# Fitting a minibinder to Bpro_3844

A long helix offers a binder no deep pocket. On the UPF0502 protein Bpro_3844 from Polaromonas sp., the problem is to cover a helical strip of leucines and valines while accommodating the charged and polar groups beside it. Every structure and outcome here is a model's prediction, not an experimental result.

Target: MTIRTLTPIEARVLGTLMEKARTVPDSYPLSLNALVSGCNQKTSRDPLMEVNDDEARAAIDSLKAQSLVFEGSSSRVPRFEHNFQRAAGVNEPQAMVMGLLMLRGPQTAAELRTNGERWYRFADSAAVEAVLLELQQRGEDGGQATVQKLPRAAGAREQRWVHLLCGEPDIQALMASAPTTAEAEGLLARVTALENTLARLKADNAQLRSHVLNISEQLGIALPETLDDAHDHSPN

Starting binder: LLDQMYALLDAIEAEEDEIKREMRELMREAGVEVGPELDVDLYIRVAERQPPELRAKMFELLDELGYSQAMRRVMREIIARVQQ

The predicted pose of the binder on its target:
Amino acid sequence: MTIRTLTPIEARVLGTLMEKARTVPDSYPLSLNALVSGCNQKTSRDPLMEVNDDEARAAIDSLKAQSLVFEGSSSRVPRFEHNFQRAAGVNEPQAMVMGLLMLRGPQTAAELRTNGERWYRFADSAAVEAVLLELQQRGEDGGQATVQKLPRAAGAREQRWVHLLCGEPDIQALMASAPTTAEAEGLLARVTALENTLARLKADNAQLRSHVLNISEQLGIALPETLDDAHDHSPN
Amino acid sequence: LLDQMYALLDAIEAEEDEIKREMRELMREAGVEVGPELDVDLYIRVAERQPPELRAKMFELLDELGYSQAMRRVMREIIARVQQ
């Protein structure tokens, strides 16, 4: 019961099937079109992706080769369903945690509980943590560990977990924590406070551009294309 | 004229340094360990994980910084040609 390393698109396809099976069962199994739309959702997905039909089909074929996805032909168009619980040897709460990690990236136990409320309801965050520990422990039992606890970020109250199905995580990049709502609002306020500095830089760059254009015309010098209309940062 | 151009380039460079310093502080407050130099690839990864409004503003800072650096390079090349 060892899952070969998945590409990011393969993990997105698998996670999307797992999500829709639980959250929209009337539309499941999914057609290719519905699956691509689900992979490319602007909500409940991190990172945002633009998966096309050919990429999704290639990912489906790879996942079928591992028995993670089945293709049915009982309807007018092919439909796809996941086989994650059986193929990975996990129970329903374990599968839910894995699916959320594949769709949204690193998360705390509290975030997993909240984000997965429509998939599976946990009594509390400790119940989610117990599931994560079971998945991590699989590596010590002769199986495949499928999650890892990340180091504590400076100032963070809880550590996040990451899935291992796409290979070894880039710890430095992942330690750039997804902030809480309050932390994101604080960072937004700091960036917004930089608007005066940014406006001053834009004004000075416009002045510099004016001089560059004038002098280049006088001297007959061709300018790089990187200085074209891309400079206009005015909202309207 | 040449003195005015050097003064403008110096002012822009100081403004860029202020923006770079604040970008590093944003990363530090997002829980990322940062060095004395701005790591653009890491900044992009941090920004990509932020909510849409914050992400857009973080990329605006990076875009203007990149434009500013390119513009200064072009002006310095022009000055070098004038001084030949």

Residues numbered above 84 are the target's; the rest are the binder's unless marked otherwise. Each design is compared with the parent sequence, the best so far.

## Ser68 to valine

With valine in place of Ser68, the binder is predicted to bind more strongly. On helix 3, serine touches Leu201 and hydrogen-bonds to Asn205, whereas valine only grazes Asn205. These local losses do not explain the gain, but the binder also shifts, bringing Leu8 onto His211 and Val212. The mutation is kept.

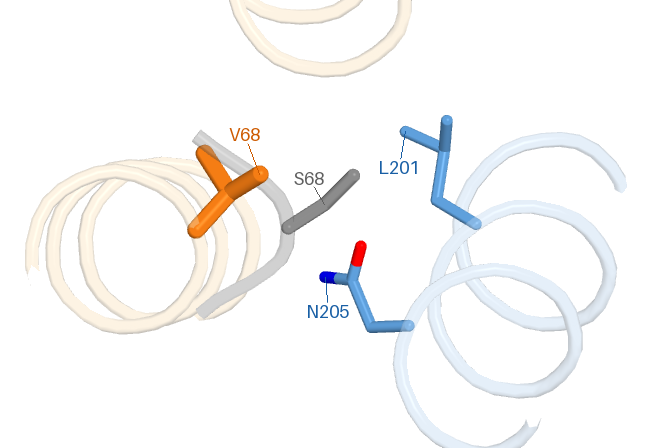
Valine (orange) in place of Ser68 (gray), with target Leu201 and Asn205 (blue). Here and below, any dashes link polar atoms that lie close in one sampled model; the text counts only contacts that most of the models share.

## Ile19 to tryptophan

Tryptophan in place of Ile19 appears to impair predicted binding slightly. On helix 1, isoleucine rests against Leu201; tryptophan adds Leu198, Lys202 and a hydrogen bond to Asn205. However, Leu54 leaves Leu187 and Val191, so accommodating the ring may cost packing elsewhere. Isoleucine stays.

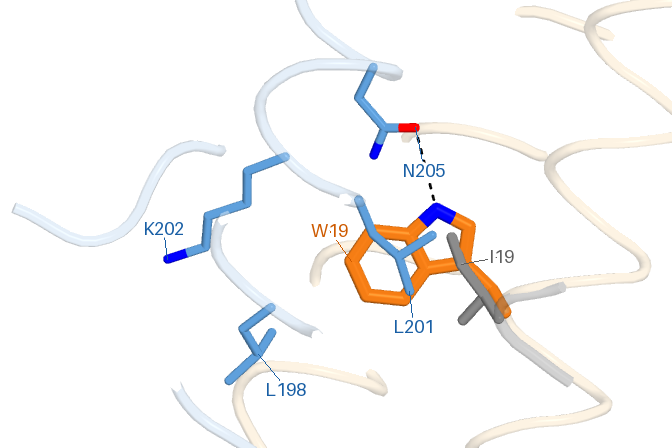
Tryptophan in place of Ile19, with target Leu198, Leu201, Lys202 and Asn205.

## Glu15 to lysine, Glu22 to histidine, Tyr67 to phenylalanine

For lysine in place of Glu15, histidine in place of Glu22 and phenylalanine in place of Tyr67, the prediction is increased binding. Lys15, on helix 1, turns repulsion from Asp204 into a salt bridge, although it sits near positive Arg200. His22 still touches Thr197. Phe67 loses a hydrogen bond to Arg209 but still lies against it. No mutation can be credited alone, and all three join the parent sequence.

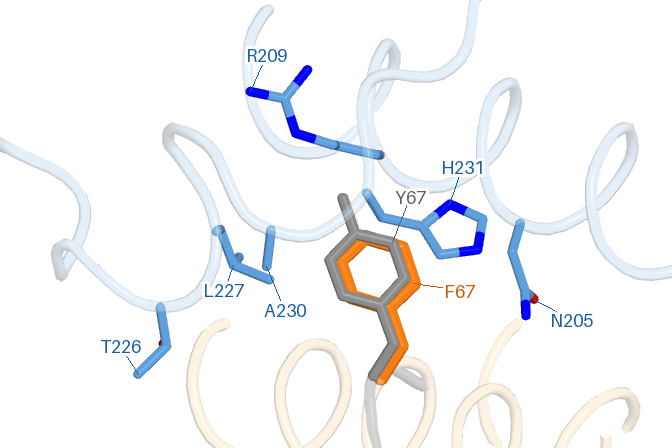
Phenylalanine in place of Tyr67, with target Asn205, Arg209 and Leu227.

## Lys15 to asparagine, Leu61 to methionine, Met75 to phenylalanine

Bearing asparagine in place of Lys15, methionine in place of Leu61 and phenylalanine in place of Met75, the binder has about the same predicted affinity. Asn15 trades the salt bridge for a hydrogen bond to Asn205, while Met61 adds Leu201 and Phe75 adds Ile215. Gains and losses may cancel, and the parent sequence stands.

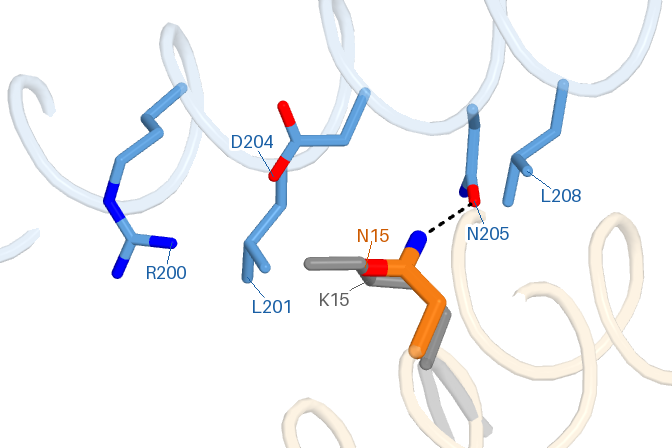
Asparagine in place of Lys15, with target Asp204, Asn205 and Leu208.

## Val74 to threonine

Threonine in place of Val74 appears to have little effect on modelled binding. Similar in shape but more polar, it keeps Leu227 and loses Pro224, suggesting that this part of helix 3 tolerates a hydroxyl. Valine stays.

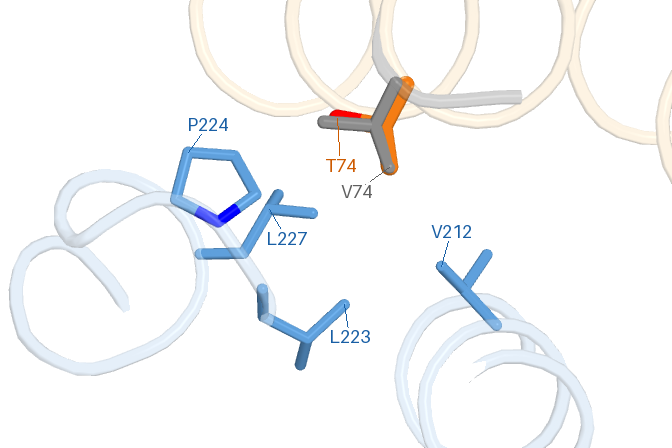
Threonine in place of Val74, with target Pro224 and Leu227.

## Lys15 to histidine, Gly66 to glutamate, Val74 to threonine

For histidine in place of Lys15, glutamate in place of Gly66 and threonine in place of Val74, the computed change in binding is negligible. His15 hydrogen-bonds to Asn205 and the Leu201 backbone, perhaps offsetting the lost salt bridge. Position 66 stays clear of the target, and Thr74 keeps valine's partners. None is adopted.

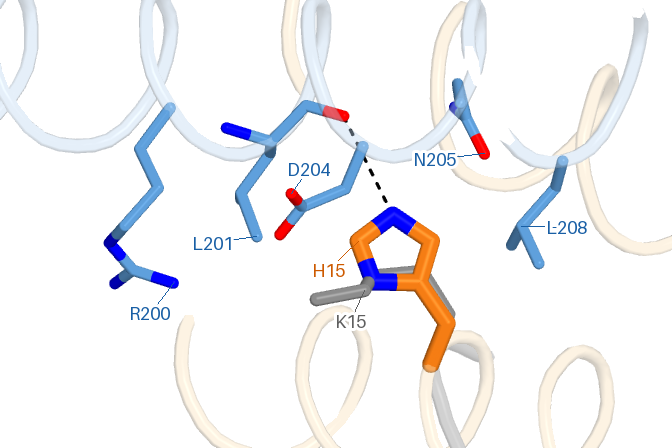
Histidine in place of Lys15, with target Leu201, Asp204 and Asn205.

## Lys15 to tyrosine, His22 to leucine, Arg55 to isoleucine

With tyrosine in place of Lys15, leucine in place of His22 and isoleucine in place of Arg55, the binder is predicted to bind far less strongly. Tyr15 stays against the helix without the salt bridge, and Leu22 only brushes Thr197. Arg55 hydrogen-bonds to the backbone of target loop residues Lys42 and Arg45, which isoleucine's side chain cannot do. Glu48 also loses this loop. Its release may contribute, and the design is dropped.

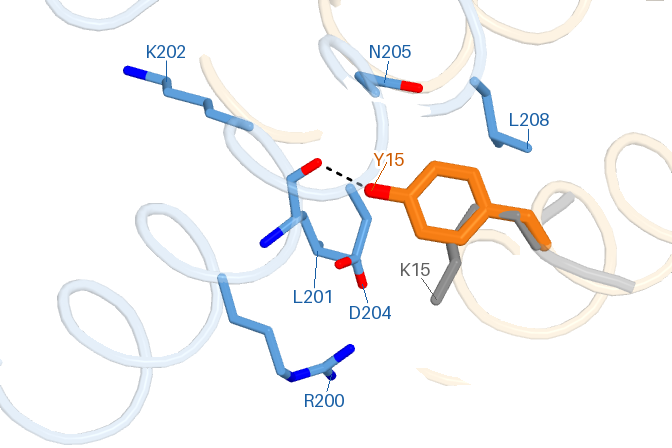
Tyrosine in place of Lys15, with target Leu201, Asp204 and Leu208.

## Glu48 to arginine, Lys57 to phenylalanine, Phe67 to leucine

Arginine in place of Glu48, phenylalanine in place of Lys57 and leucine in place of Phe67 appear to leave predicted binding much the same. Salt bridges from Glu48 to target Lys42 and from Lys57 to Glu195 vanish, and Leu67 packs loosely. The contacts do not clearly explain this tolerance. The parent sequence stands.

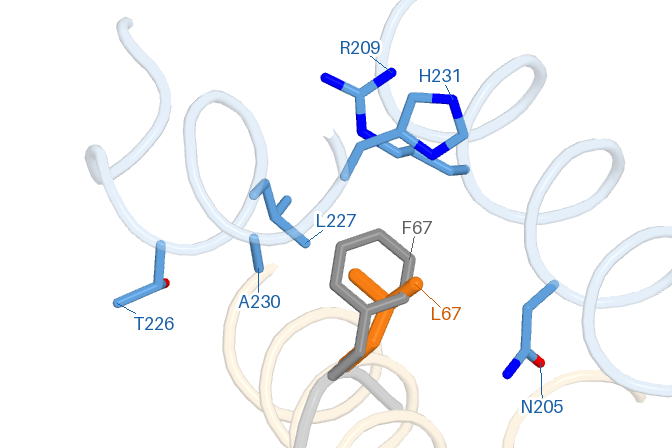
Leucine in place of Phe67, with target Asn205, Arg209 and Leu227.

## Met5, Ala11 and Ala70 to valine

For valine in place of Met5, Ala11 and Ala70, the prediction is essentially no change. Val5 retains Ile215, while Val11 and Val70 firm up glancing contacts with Leu208 and Leu227. This extra packing seems to add little and is not kept.

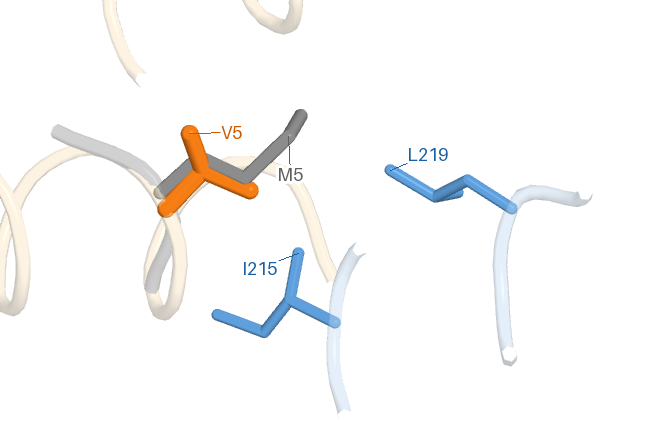
Valine in place of Met5, with target Ile215 and Leu219.

## Lys15 to methionine, Lys57 to tyrosine, Phe59 to methionine

Bearing methionine in place of Lys15 and Phe59, and tyrosine in place of Lys57, the binder is expected to bind slightly less strongly. Both lysine salt bridges go, Met59 loses target Lys42, and the binder moves. A hydrogen bond from Tyr57 to the Leu194 backbone apparently fails to compensate. None is retained.

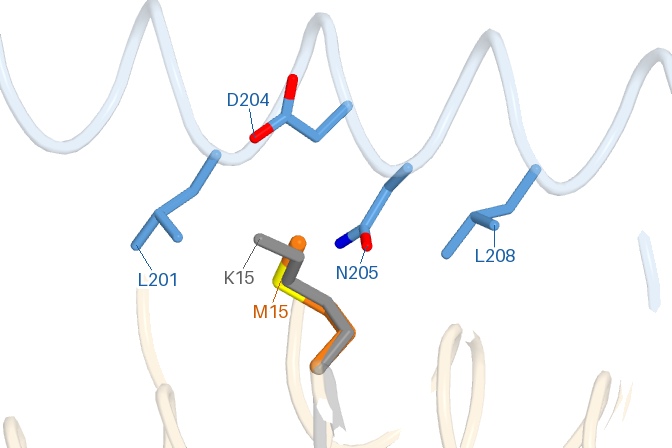
Methionine in place of Lys15, with target Leu201, Asp204 and Leu208, the old binder overlaid on the new pose.

## Leu8 to histidine, Leu61 and Met75 to phenylalanine

Histidine in place of Leu8, with phenylalanine in place of Leu61 and Met75, appears to make little difference to computed binding. Phe61 spreads beyond Leu198 to Leu194, Thr197 and Leu201, and Phe75 adds Ile215. The more polar His8 loses Val212, possibly offsetting both. The parent sequence continues.

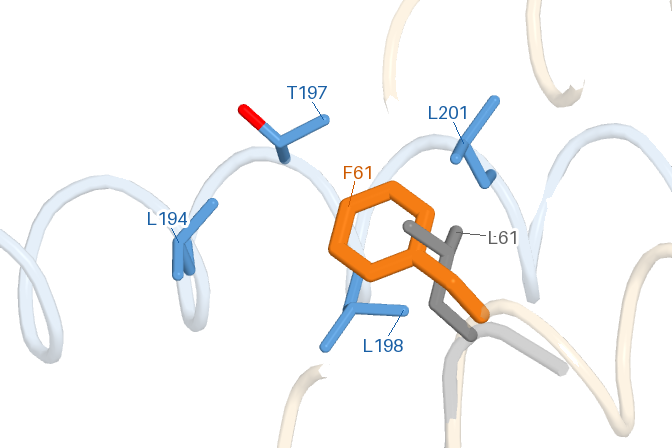
Phenylalanine in place of Leu61, with target Leu194, Leu198 and Leu201.

## Lys57 to methionine

For methionine in place of Lys57, the predicted change is negligible. Methionine preserves packing with Leu194, Glu195 and Leu198 and adds Val191, suggesting that a long nonpolar chain can serve here without the salt bridge. Lysine stays.

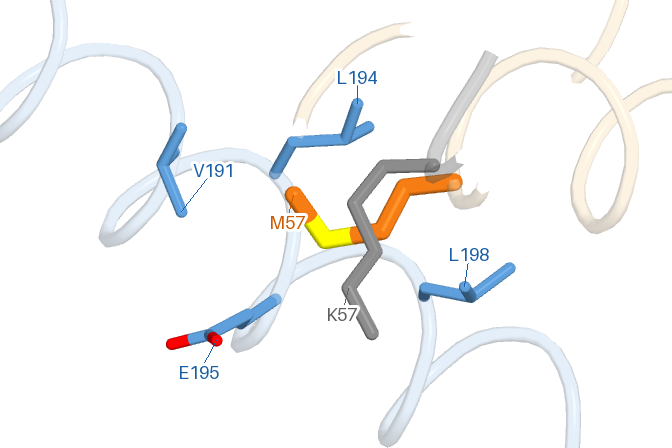
Methionine in place of Lys57, with target Leu194, Glu195 and Leu198.

## Glu48 and Lys57 to tryptophan, Met75 to phenylalanine

With tryptophan in place of Glu48 and Lys57, and phenylalanine in place of Met75, predicted binding is far weaker. The binder cannot be placed reliably, so its new contacts are unknown. Earlier designs tolerate Phe75 and the loss of both salt bridges, which makes tryptophan's bulk a plausible cause. The design is discarded.

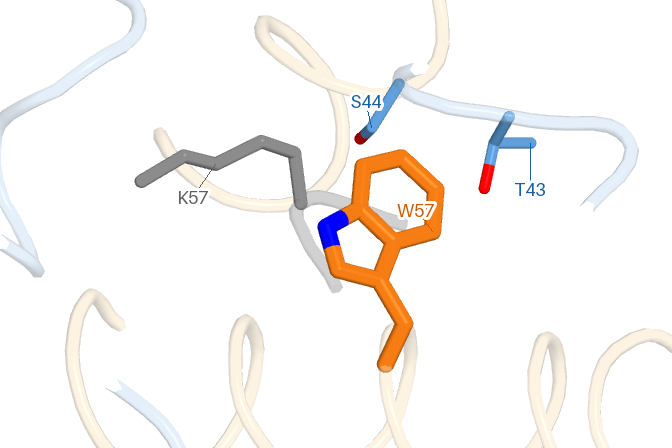
Tryptophan in place of Lys57, with target Thr43 and Ser44, the old binder overlaid on the new pose.

## Leu54 to methionine

Methionine in place of Leu54 appears to leave modelled binding about the same. Early in helix 3, it keeps Leu187 and Val191, and its longer chain reaches Arg190. The parent sequence is unchanged.

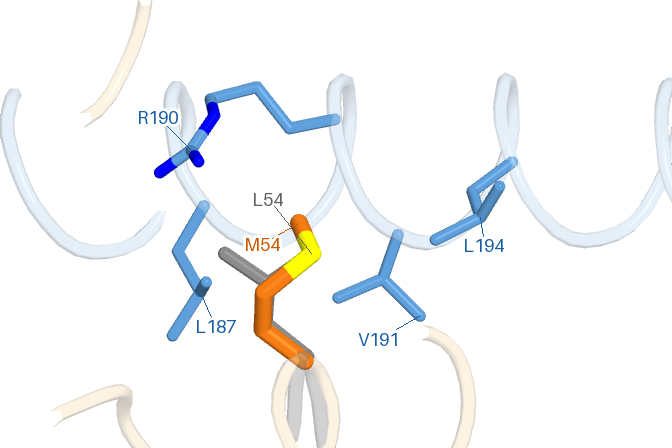
Methionine in place of Leu54, with target Leu187, Arg190 and Val191.

## Lys15 to proline, Glu29 to aspartate, Ile78 to leucine

For proline in place of Lys15, aspartate in place of Glu29 and leucine in place of Ile78, the prediction is little change. Asp29 keeps the Arg190 salt bridge, and Leu78 touches Leu219 as well as Ile221. Proline loses the Asp204 bridge and usually strains helices, so its tolerance is unexplained. None is kept.

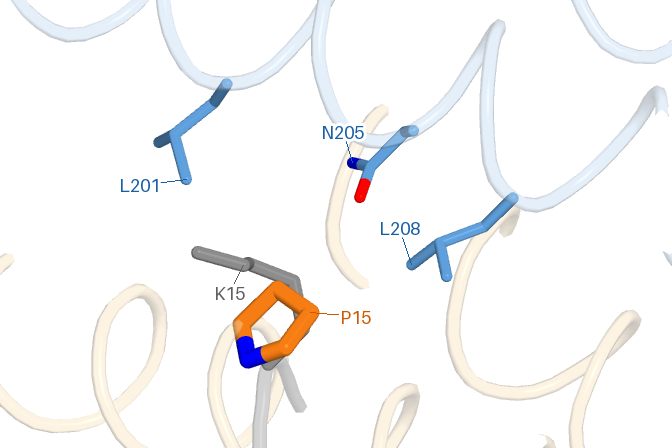
Proline in place of Lys15, with target Leu201, Asn205 and Leu208, the old binder overlaid on the new pose.

## Gly66 to proline, Val68 to serine, Ile78 to leucine

Bearing proline in place of Gly66, serine in place of Val68 and leucine in place of Ile78, the binder has similar predicted affinity. Pro66 makes no lasting contact, Ser68 regains its Asn205 hydrogen bond, and Leu78 adds Leu219. Valine's earlier advantage may therefore depend on context. The parent sequence stands.

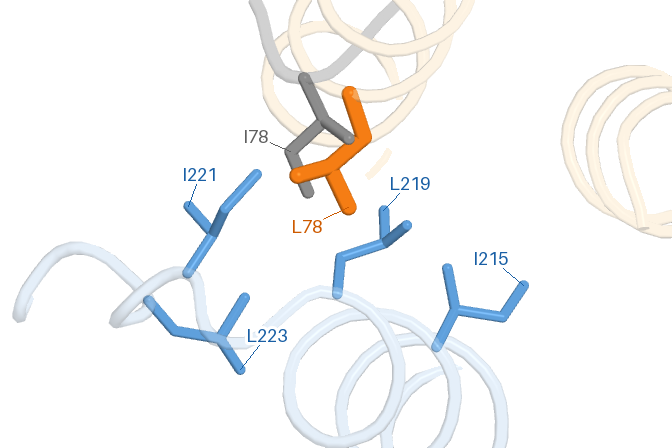
Leucine in place of Ile78, with target Leu219 and Ile221.

## Leu54 to methionine, Lys57 to arginine, Ile78 to tyrosine

Methionine in place of Leu54, arginine in place of Lys57 and tyrosine in place of Ile78 appear to improve predicted binding slightly. Met54 again reaches Arg190, and Arg57 preserves lysine's contacts. Tyr78 extends beyond Ile221 to Ile215 and Leu219 and hydrogen-bonds to Ser216. Its ring and hydroxyl plausibly suit this mixed patch, though its effect is not isolated. All three are kept.

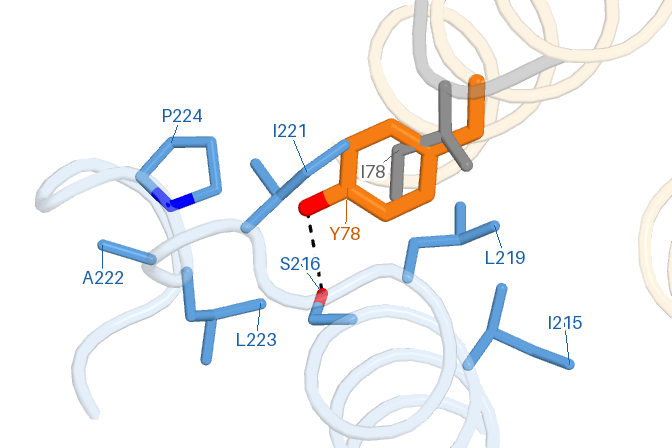
Tyrosine in place of Ile78, with target Ile215, Ser216, Leu219 and Ile221.

## What this target wants

The best design carries Lys15, His22, Met54, Arg57, Phe67, Val68 and Tyr78, and is predicted to bind far better than the start.

Final binder: LLDQMYALLDAIEAKEDEIKRHMRELMREAGVEVGPELDVDLYIRVAERQPPEMRARMFELLDELGFVQAMRRVMREYIARVQQ

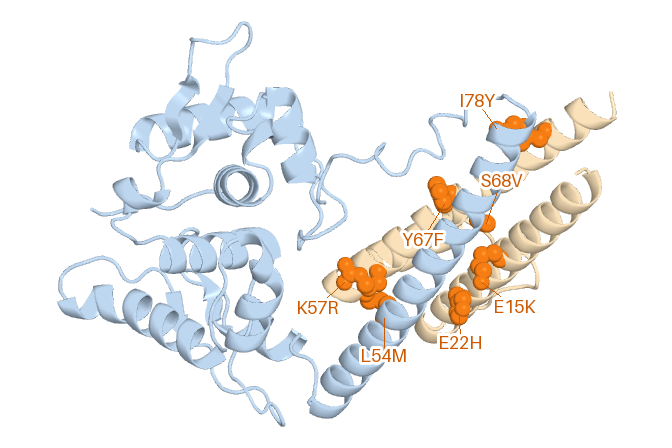
The final complex, with the target pale blue, the binder pale orange and mutated side chains as orange spheres.

The predictions favor nonpolar packing along the target helix, from Leu8, Ile12, Ile19 and Leu26 on helix 1 and Met54, Leu61, Phe67, Met71, Met75 and Tyr78 on helix 3. Position 57 suits a long side chain, charged or not. Position 15 accepts lysine or several neutral residues, while an acid there faces repulsion from Asp204. Several salt bridges seem dispensable, but Arg55's hold on the target loop looks worth preserving.

The predictions mildly disfavor tryptophan at 19. They strongly disfavor the combination containing tryptophans at 48 and 57, and that of Tyr15, Leu22 and Ile55. Added contact alone often leaves predicted binding unchanged.